# Mutating a minibinder against a CGNR zinc finger protein

The target is a zinc finger CGNR domain-containing protein from Actinomycetes.

Target sequence: MDLLLDLLNSRPLVDGTERDALRDPTSGRRWARGHGGDGDPEELAALRRARDALTRVARGDADPGVALAPLLDGVRRTPEFTDGRLTWRTVTPPHARLAVEAVLAWAAVEEQLPGRLRPCANDACRLFLLDRSRANRARWCSMAVCGNRAKARRHYERTR

Starting binder sequence: HHDNDFSDAEIAQFKAMMNHYFRLAREAFAAAEAGGEDADELEELAQYYLHQGIYYYYLYRNYSPDFEPPQRDTYLRYV

In silico complex, binder last:
């Protein structure tokens, strides 16, 4: 679950410029290793492809079955007994494990928290959120609302 | 390539700003829940602070060589 949002949010805008953590080999290796990967170029390419497909799906711009199914090619689940308990291990092609885990995390989110994964309402913001609030109304700011919130922030901070 | 680098000082600032805005979000949500005629405005402010905290969280998360998760307390349960 953390992997999914971390992947979707791996290229925020900074001063109008996209800062893609998976594009630079140094930052990309560090990013992948922080999620239990190896950081090699093939793994980073698989992560970028998964990020692109998941982004389109989360924005409603692509059908999940069309956009995500290719990312699961060659994926199997293998039953195992561990300490007398049946468990299932996900087997993936080389270098694809993190990318596949992100797609499977998306599927879990859509099953457990339908409609809660959304892009930020501000088109200038490349972030996604998972809204666990009771009212399901977290929307983050739009460009116009950000201006109004700046006024409210100055007022609130003066009165504290 | 030069434009894509963040210094250690910049990364430390992302962490500091993340913690700062998460604290402000928590305080603003609590103030909004207390009610009063400012409640809607305070909730909007809290959402702005939460957005800023999450923005700096991902800058810190994406680029920190020694990422340590922030305290994920009360305000994150509202998101």
């Amino acid at each position: 679950m953390d992997l999914l949002l971390d992947l979707l949010n791996s290229r925020p805008l900074v001063d109008g410029t996209e800062r893609d953590a998976l594009r630079d080999p140094t930052s990309g290796r560090r990013w992948a290793r922080g999620h239990g990967g190896d950081g090699d170029p093939e793994e980073l390419a698989a992560l970028r492809r998964a990020r692109d497909a998941l982004t389109r799906v989360a924005r409603g711009d692509a059908d999940p079955g069309v956009a995500l199914a290719p990312l699961l090619d060659g994926v199997r689940r293998t039953p195992e007994f561990t300490d007398g308990r049946l468990t299932w291990r996900t087997v993936t092609p080389p270098h694809a494990r993190l990318a596949v885990e992100a797609v499977l995390a998306w599927a879990a989110v859509e099953e457990q928290l339908p409609g809660r994964l959304r892009p930020c309402a501000n088109d200038a913001c490349r972030l996604f959120l998972l809204d666990r609030s009771r009212a399901n109304r977290a929307r983050w700011c739009s460009m116009a609302v950000c201006g109004n919130r700046a006024k409210a922030r100055r007022h609130y901070e003066r009165t504290r | 390539h030069h434009d894509n680098d963040f210094s250690d000082a910049e990364i430390a600032q992302f962490k500091a700003m993340m913690n700062h805005y998460f604290r402000l979000a928590r305080e603003a949500f609590a103030a909004a829940e207390a009610g009063g005629e400012d409640a809607d405005e305070l909730e909007e402010l809290a959402q702005y602070y939460l957005h800023q905290g999450i923005y700096y969280y991902y800058l810190y998360r994406n680029y920190s060589p020694d990422f340590e998760p922030p305290q994920r307390d009360t305000y994150l349960r509202y998101v």

All structures and binding effects described here are computed, and only experiments could confirm them.

1. Would you keep the binder variant His51→Phe/Asn62→Tyr or drop it? Drop it; predicted binding is far worse than for the parent, meaning the best design so far. In the parent's second helix, His51 rests against target Cys125, Trp140 and Cys141, while Asn62 hydrogen-bonds to target Trp31 and the Asn9 backbone. The variant cannot be placed reliably on the target, and this trial alone cannot say which mutation is responsible.

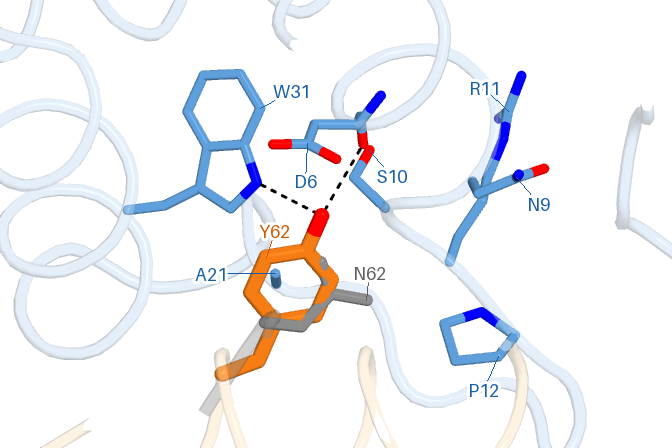
Asn62→Tyr, with the old side chain in gray, the new one in orange, and target residues including Asn9 and Trp31 in blue. The close-ups each come from a single predicted structure, whose polar contacts are dashed; a bond that most other predictions lack is treated as absent in the text.

2. Is Asn62→Ile predicted to strengthen or weaken binding? To weaken it greatly, leaving no dependable model of the complex. Besides making hydrogen bonds, binder Asn62 fits against target Ser10 and Ala21. Isoleucine is similar in size, but its branched side chain cannot hydrogen-bond, which suggests that this spot needs asparagine's polar amide.

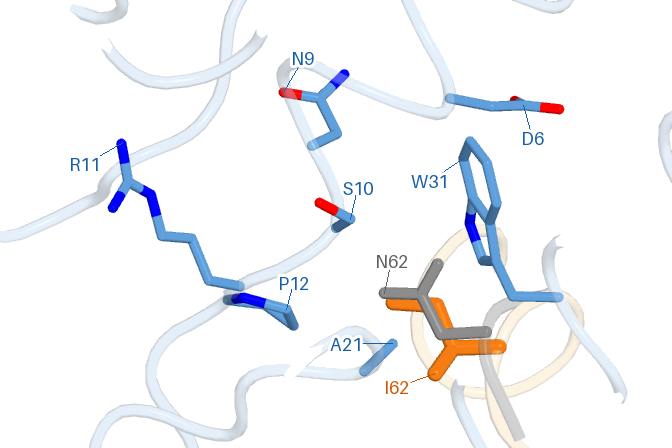
Asn62→Ile, shown with target Asn9, Ser10, Ala21 and Trp31.

3. Does Tyr48→Gln compromise binding? No, predicted binding is about the same, and the parent stays. Binder Tyr48, in the second helix, lies against target Arg149; with glutamine, the binder shifts and this position meets target Met143 instead. The aromatic ring appears dispensable.

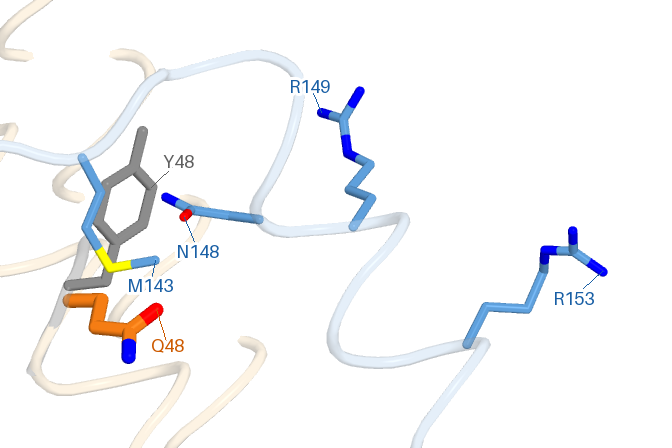
Tyr48→Gln, shown with target Met143, Asn148, Arg149 and Arg153.

4. Could you say whether Tyr48→Asn/His51→Tyr is a favourable change? It is predicted to be neutral, so neither mutation is kept. The binder repositions, with Asn48 meeting target Asn148 and Tyr51 leaving the target's cysteines and Trp140 for Val145. Binder Asn4 and Gln52 also pick up contacts with target Arg19 and Arg149, respectively, which may make up for those lost.

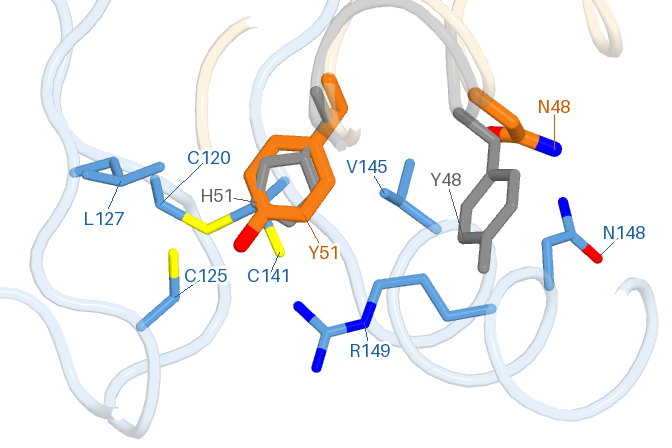
Tyr48→Asn/His51→Tyr, shown with target Cys125, Cys141, Val145, Asn148 and Arg149.

5. If we make Tyr48→Trp/Arg61→Asp, do we lose affinity? Yes, predicted affinity falls steeply, and no reliable bound arrangement emerges. In the parent's second helix, Arg61 forms a salt bridge with target Asp6 and a hydrogen bond with target His35. Aspartate would bring two negative charges together, a plausible cause, although the bulky tryptophan near target Arg149 cannot be ruled out.

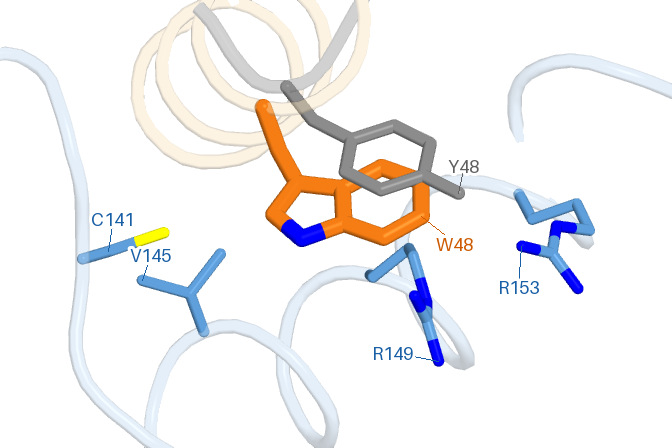
Tyr48→Trp, shown with target Cys141, Val145, Arg149 and Arg153.

6. Would you keep His51→Asp or drop it? Drop it; computed binding suffers badly, and the binder's placement becomes uncertain. The target patch of Cys125, Trp140 and Cys141 probably suits a ring better than a short, charged side chain that is costly to bury. That would also fit the tolerance of tyrosine in trial 4, albeit with a second mutation and a shifted binder.

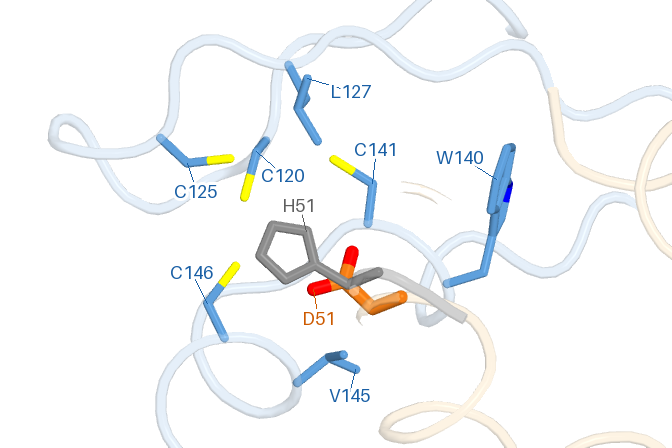
His51→Asp, shown with target Cys125, Trp140 and Cys141.

7. Is Asn4→Thr predicted to strengthen or weaken binding? Neither; it stays about the same, and the parent is retained. Binder Asn4 sits in the N-terminal loop without a consistent partner on the target, and threonine only grazes target Arg19 and Asp24. Exchanging small polar residues at this edge seems to matter little.

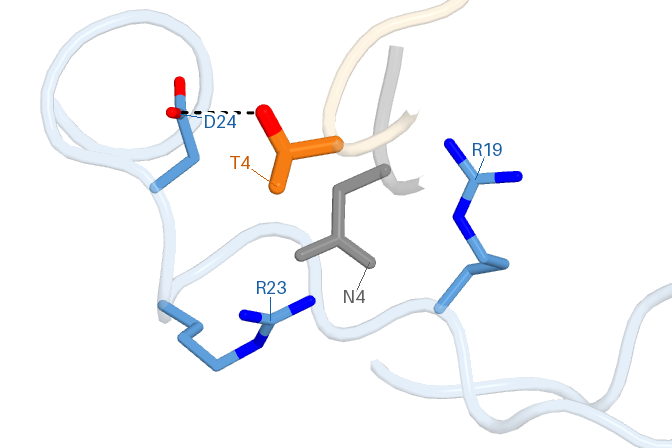
Asn4→Thr, shown with target Arg19, Arg23 and Asp24.

8. Can you tell whether Phe6→Ile compromises binding? Modelled binding is intact, though no better, so the parent stands. Phe6, in the same binder loop, leans on target Val14 and Arg19, whereas isoleucine just brushes Arg19. Binder Tyr58 also loses its contact with target Asp6, and binder Tyr63 its hydrogen bond to the target's Arg19 backbone. The contacts do not explain why these losses cost so little.

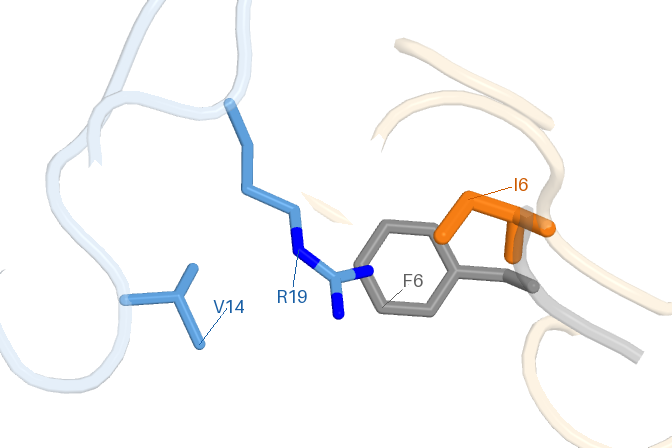
Phe6→Ile, shown with target Val14 and Arg19.

9. Is Asp3→Pro/Tyr55→Arg a favourable change for binding? No, it is predicted to be unfavourable and is set aside. In the binder's second helix, Arg55 still touches target Leu127 but lacks tyrosine's hydrogen bond to the target's Leu13 backbone. In the loop, binder Pro3 gains a backbone hydrogen bond to target Arg19, and binder Asn4 and Tyr78 add contacts too. The lost bond may outweigh these gains, but neither mutation is tested alone.

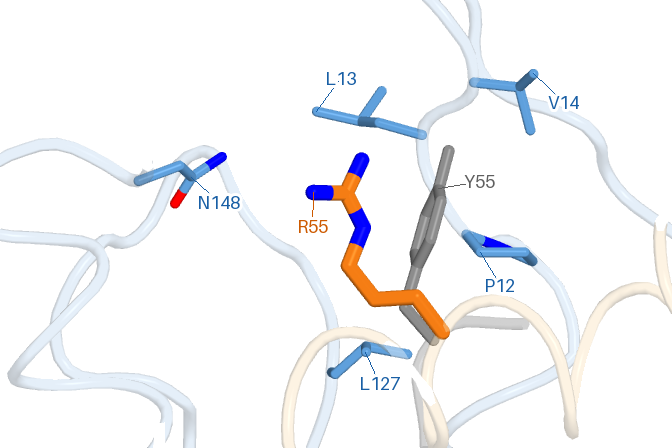
Tyr55→Arg, shown with target Pro12, Leu13, Val14 and Leu127.

10. If we make Tyr63→Phe, do we lose affinity? No, we gain predicted affinity, and this variant becomes the parent. At the end of the binder's second helix, Tyr63 hydrogen-bonds to the target's Arg19 backbone and touches its Ala21 and Ser27. Phenylalanine gives up that bond and nestles against target Pro12, Arg19 and Ala21. Binder Asn4 and Gln47 gain hydrogen bonds to the backbones of target Asp20 and Arg139, respectively, while binder His51 loses touch with target Trp140. Removing the hydroxyl may let the ring settle better on a largely nonpolar surface.

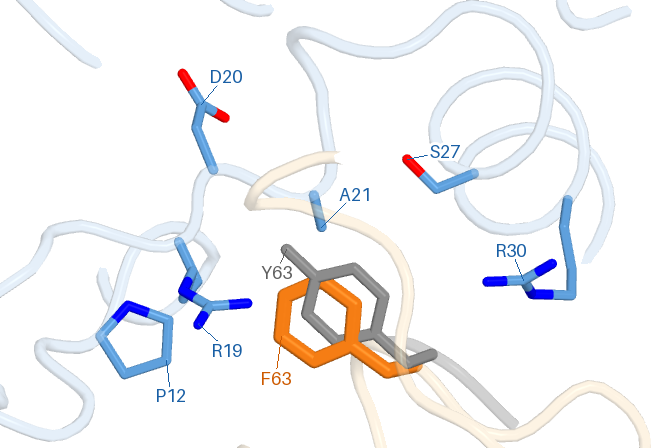
Tyr63→Phe, shown with target Pro12, Arg19, Ala21 and Ser27.

11. Would you keep Arg61→Lys/Pro65→Arg or drop it? Keep it; predicted binding improves, and both mutations join Phe63 in the parent. Binder Lys61 preserves the salt bridge to target Asp6 and lies closely against that residue, though the hydrogen bond to target His35 goes. In the following loop, binder Arg65 presses against target Arg30, which proline only skims, at the price of bringing like charges together. Binder Tyr48, Tyr49 and His51 also add contacts. This trial alone cannot divide the credit.

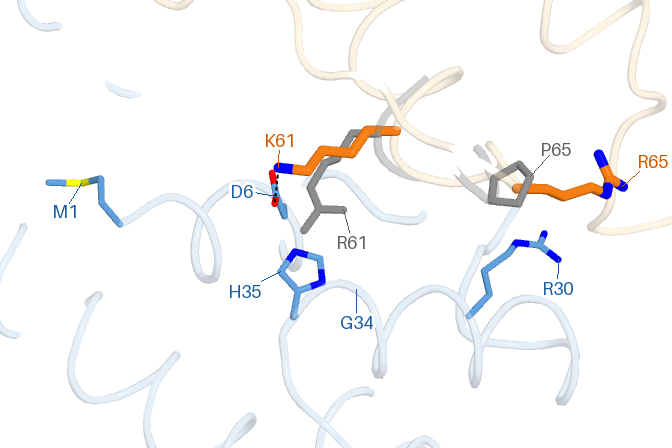
Arg61→Lys/Pro65→Arg, shown with target Asp6, Arg30 and His35.

12. Is the reversal Arg65→Pro predicted to strengthen or weaken binding? Neither, so the parent keeps Arg65. Proline relieves the charge clash with target Arg30 but gives up most of the contact, and these effects may cancel. Since Lys61 remains in this variant, the result points to Arg61→Lys as the likelier source of the previous gain.

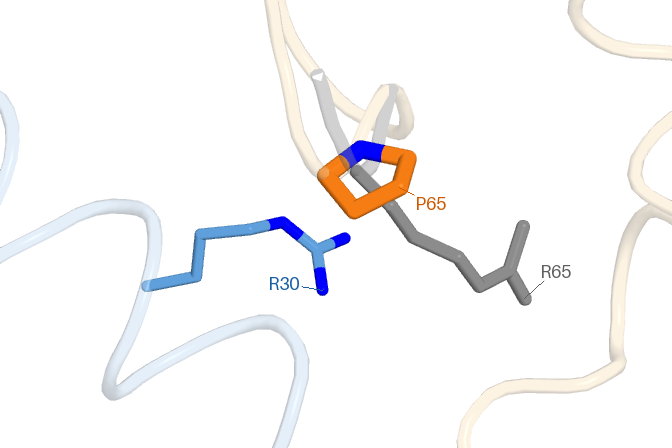
Arg65→Pro, shown with target Arg30.

13. Does Ile54→Pro compromise binding? Yes, predicted binding is weaker, and Ile54 stays. Both side chains touch target Trp140, but with proline, binder Tyr49 loses its hydrogen bond to the target's Ala152 backbone and its contact with target His155, while binder His51 parts from target Cys125. A new bond from the binder's Val79 backbone to target Arg132 does not compensate. Proline lacks the backbone NH that a helix relies on, so it probably distorts the second helix.

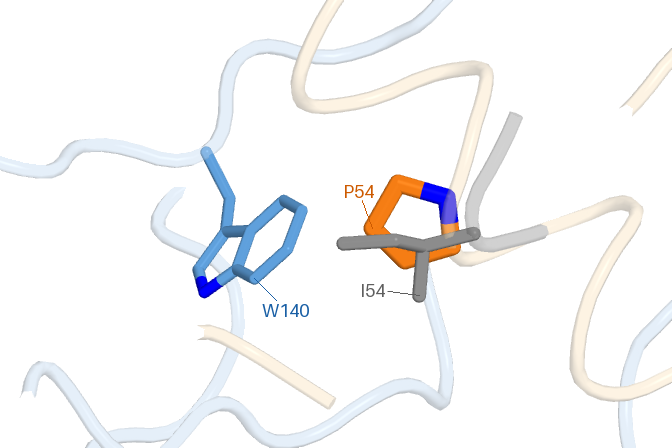
Ile54→Pro, shown with target Trp140.

14. Could you say whether Tyr48→Gln is favourable in the present parent? It is predicted to be neutral and is not carried forward. Binder Tyr48 now lies against target Asn148, Arg149 and Ala152, whereas glutamine touches target Val145 and hydrogen-bonds to Arg149. Among other changes, the salt bridge from binder Glu44 to target Lys151 gives way to one from binder Glu27 to target Arg160. The exchanges appear to balance.

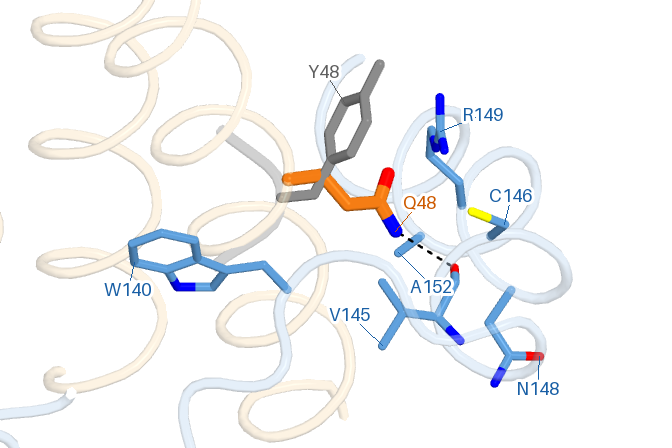
Tyr48→Gln, shown with target Val145, Asn148, Arg149 and Ala152.

15. If we make Tyr48→Asp, do we lose affinity? No, computed affinity holds about level, and the parent is unchanged. Binder Asp48 forms a salt bridge with target Arg149, and binder Glu27 again reaches target Arg160. However, binder Glu44 loses target Lys151, and binder Leu45 loses target Ala152 and His155. These losses may offset the attractive new charge pairs.

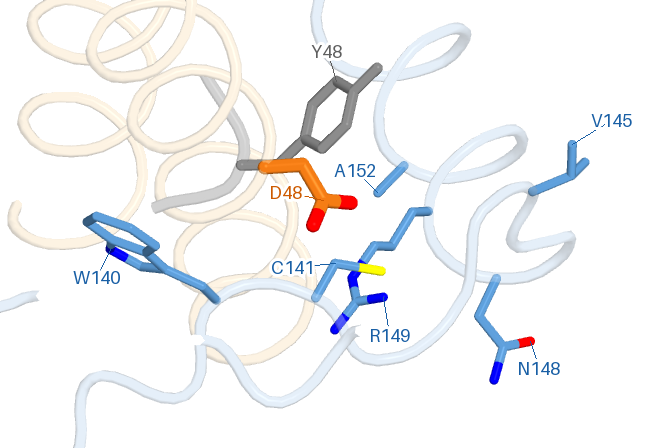
Tyr48→Asp, shown with target Asn148, Arg149 and Ala152.

16. Would you keep Tyr58→His/Phe63→Trp or drop it? Either way; predicted binding hardly shifts, so the parent stays. In the second helix, binder His58 gives up tyrosine's contact with target Asp6 but hydrogen-bonds to target Asn9. Binder Trp63 still covers target Arg19 and Ala21 and reaches Pro12, while losing a backbone hydrogen bond to target Arg30. Both positions remain aromatic, which may be why the pair is tolerated.

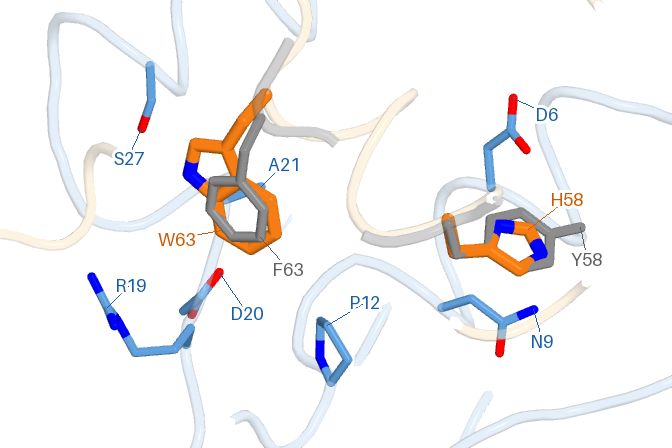
Tyr58→His/Phe63→Trp, shown with target Asp6, Asn9, Pro12, Arg19 and Ala21.

The best design of the series is the trial 11 variant, which carries Arg61→Lys/Tyr63→Phe/Pro65→Arg. Its interface is modelled with confidence, and it is predicted to bind far better than the starting design.

Final binder sequence: HHDNDFSDAEIAQFKAMMNHYFRLAREAFAAAEAGGEDADELEELAQYYLHQGIYYYYLYKNFSRDFEPPQRDTYLRYV

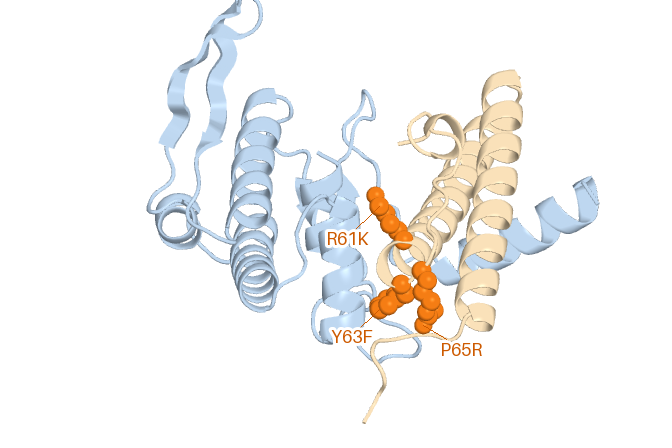
The final complex, with the target in pale blue, the binder in pale orange and the side chains that differ from the start as orange spheres.

For this target, the predictions favour a binder whose second helix carries most of the interface. Near its end, they favour Asn62 for hydrogen bonds to target Asn9 and Trp31, a positive charge at 61 facing target Asp6 (lysine apparently over arginine), and a nonpolar ring at 63 against target Arg19 and Ala21 (phenylalanine over tyrosine). Mid-helix, they support keeping His51 and Ile54 against the patch around target Trp140 and, less certainly, Tyr55 for its bond to the target's Leu13 backbone.

Binder positions 4, 6 and 65 tolerate the alternatives tried, and position 48 accepts smaller polar or acidic side chains without a predicted gain. The predictions argue against a hydrophobic residue at 62, aspartate at 51 and proline within the helix at 54. Tyrosine at 62 and a negative charge at 61 also look risky, though each is seen only alongside another mutation.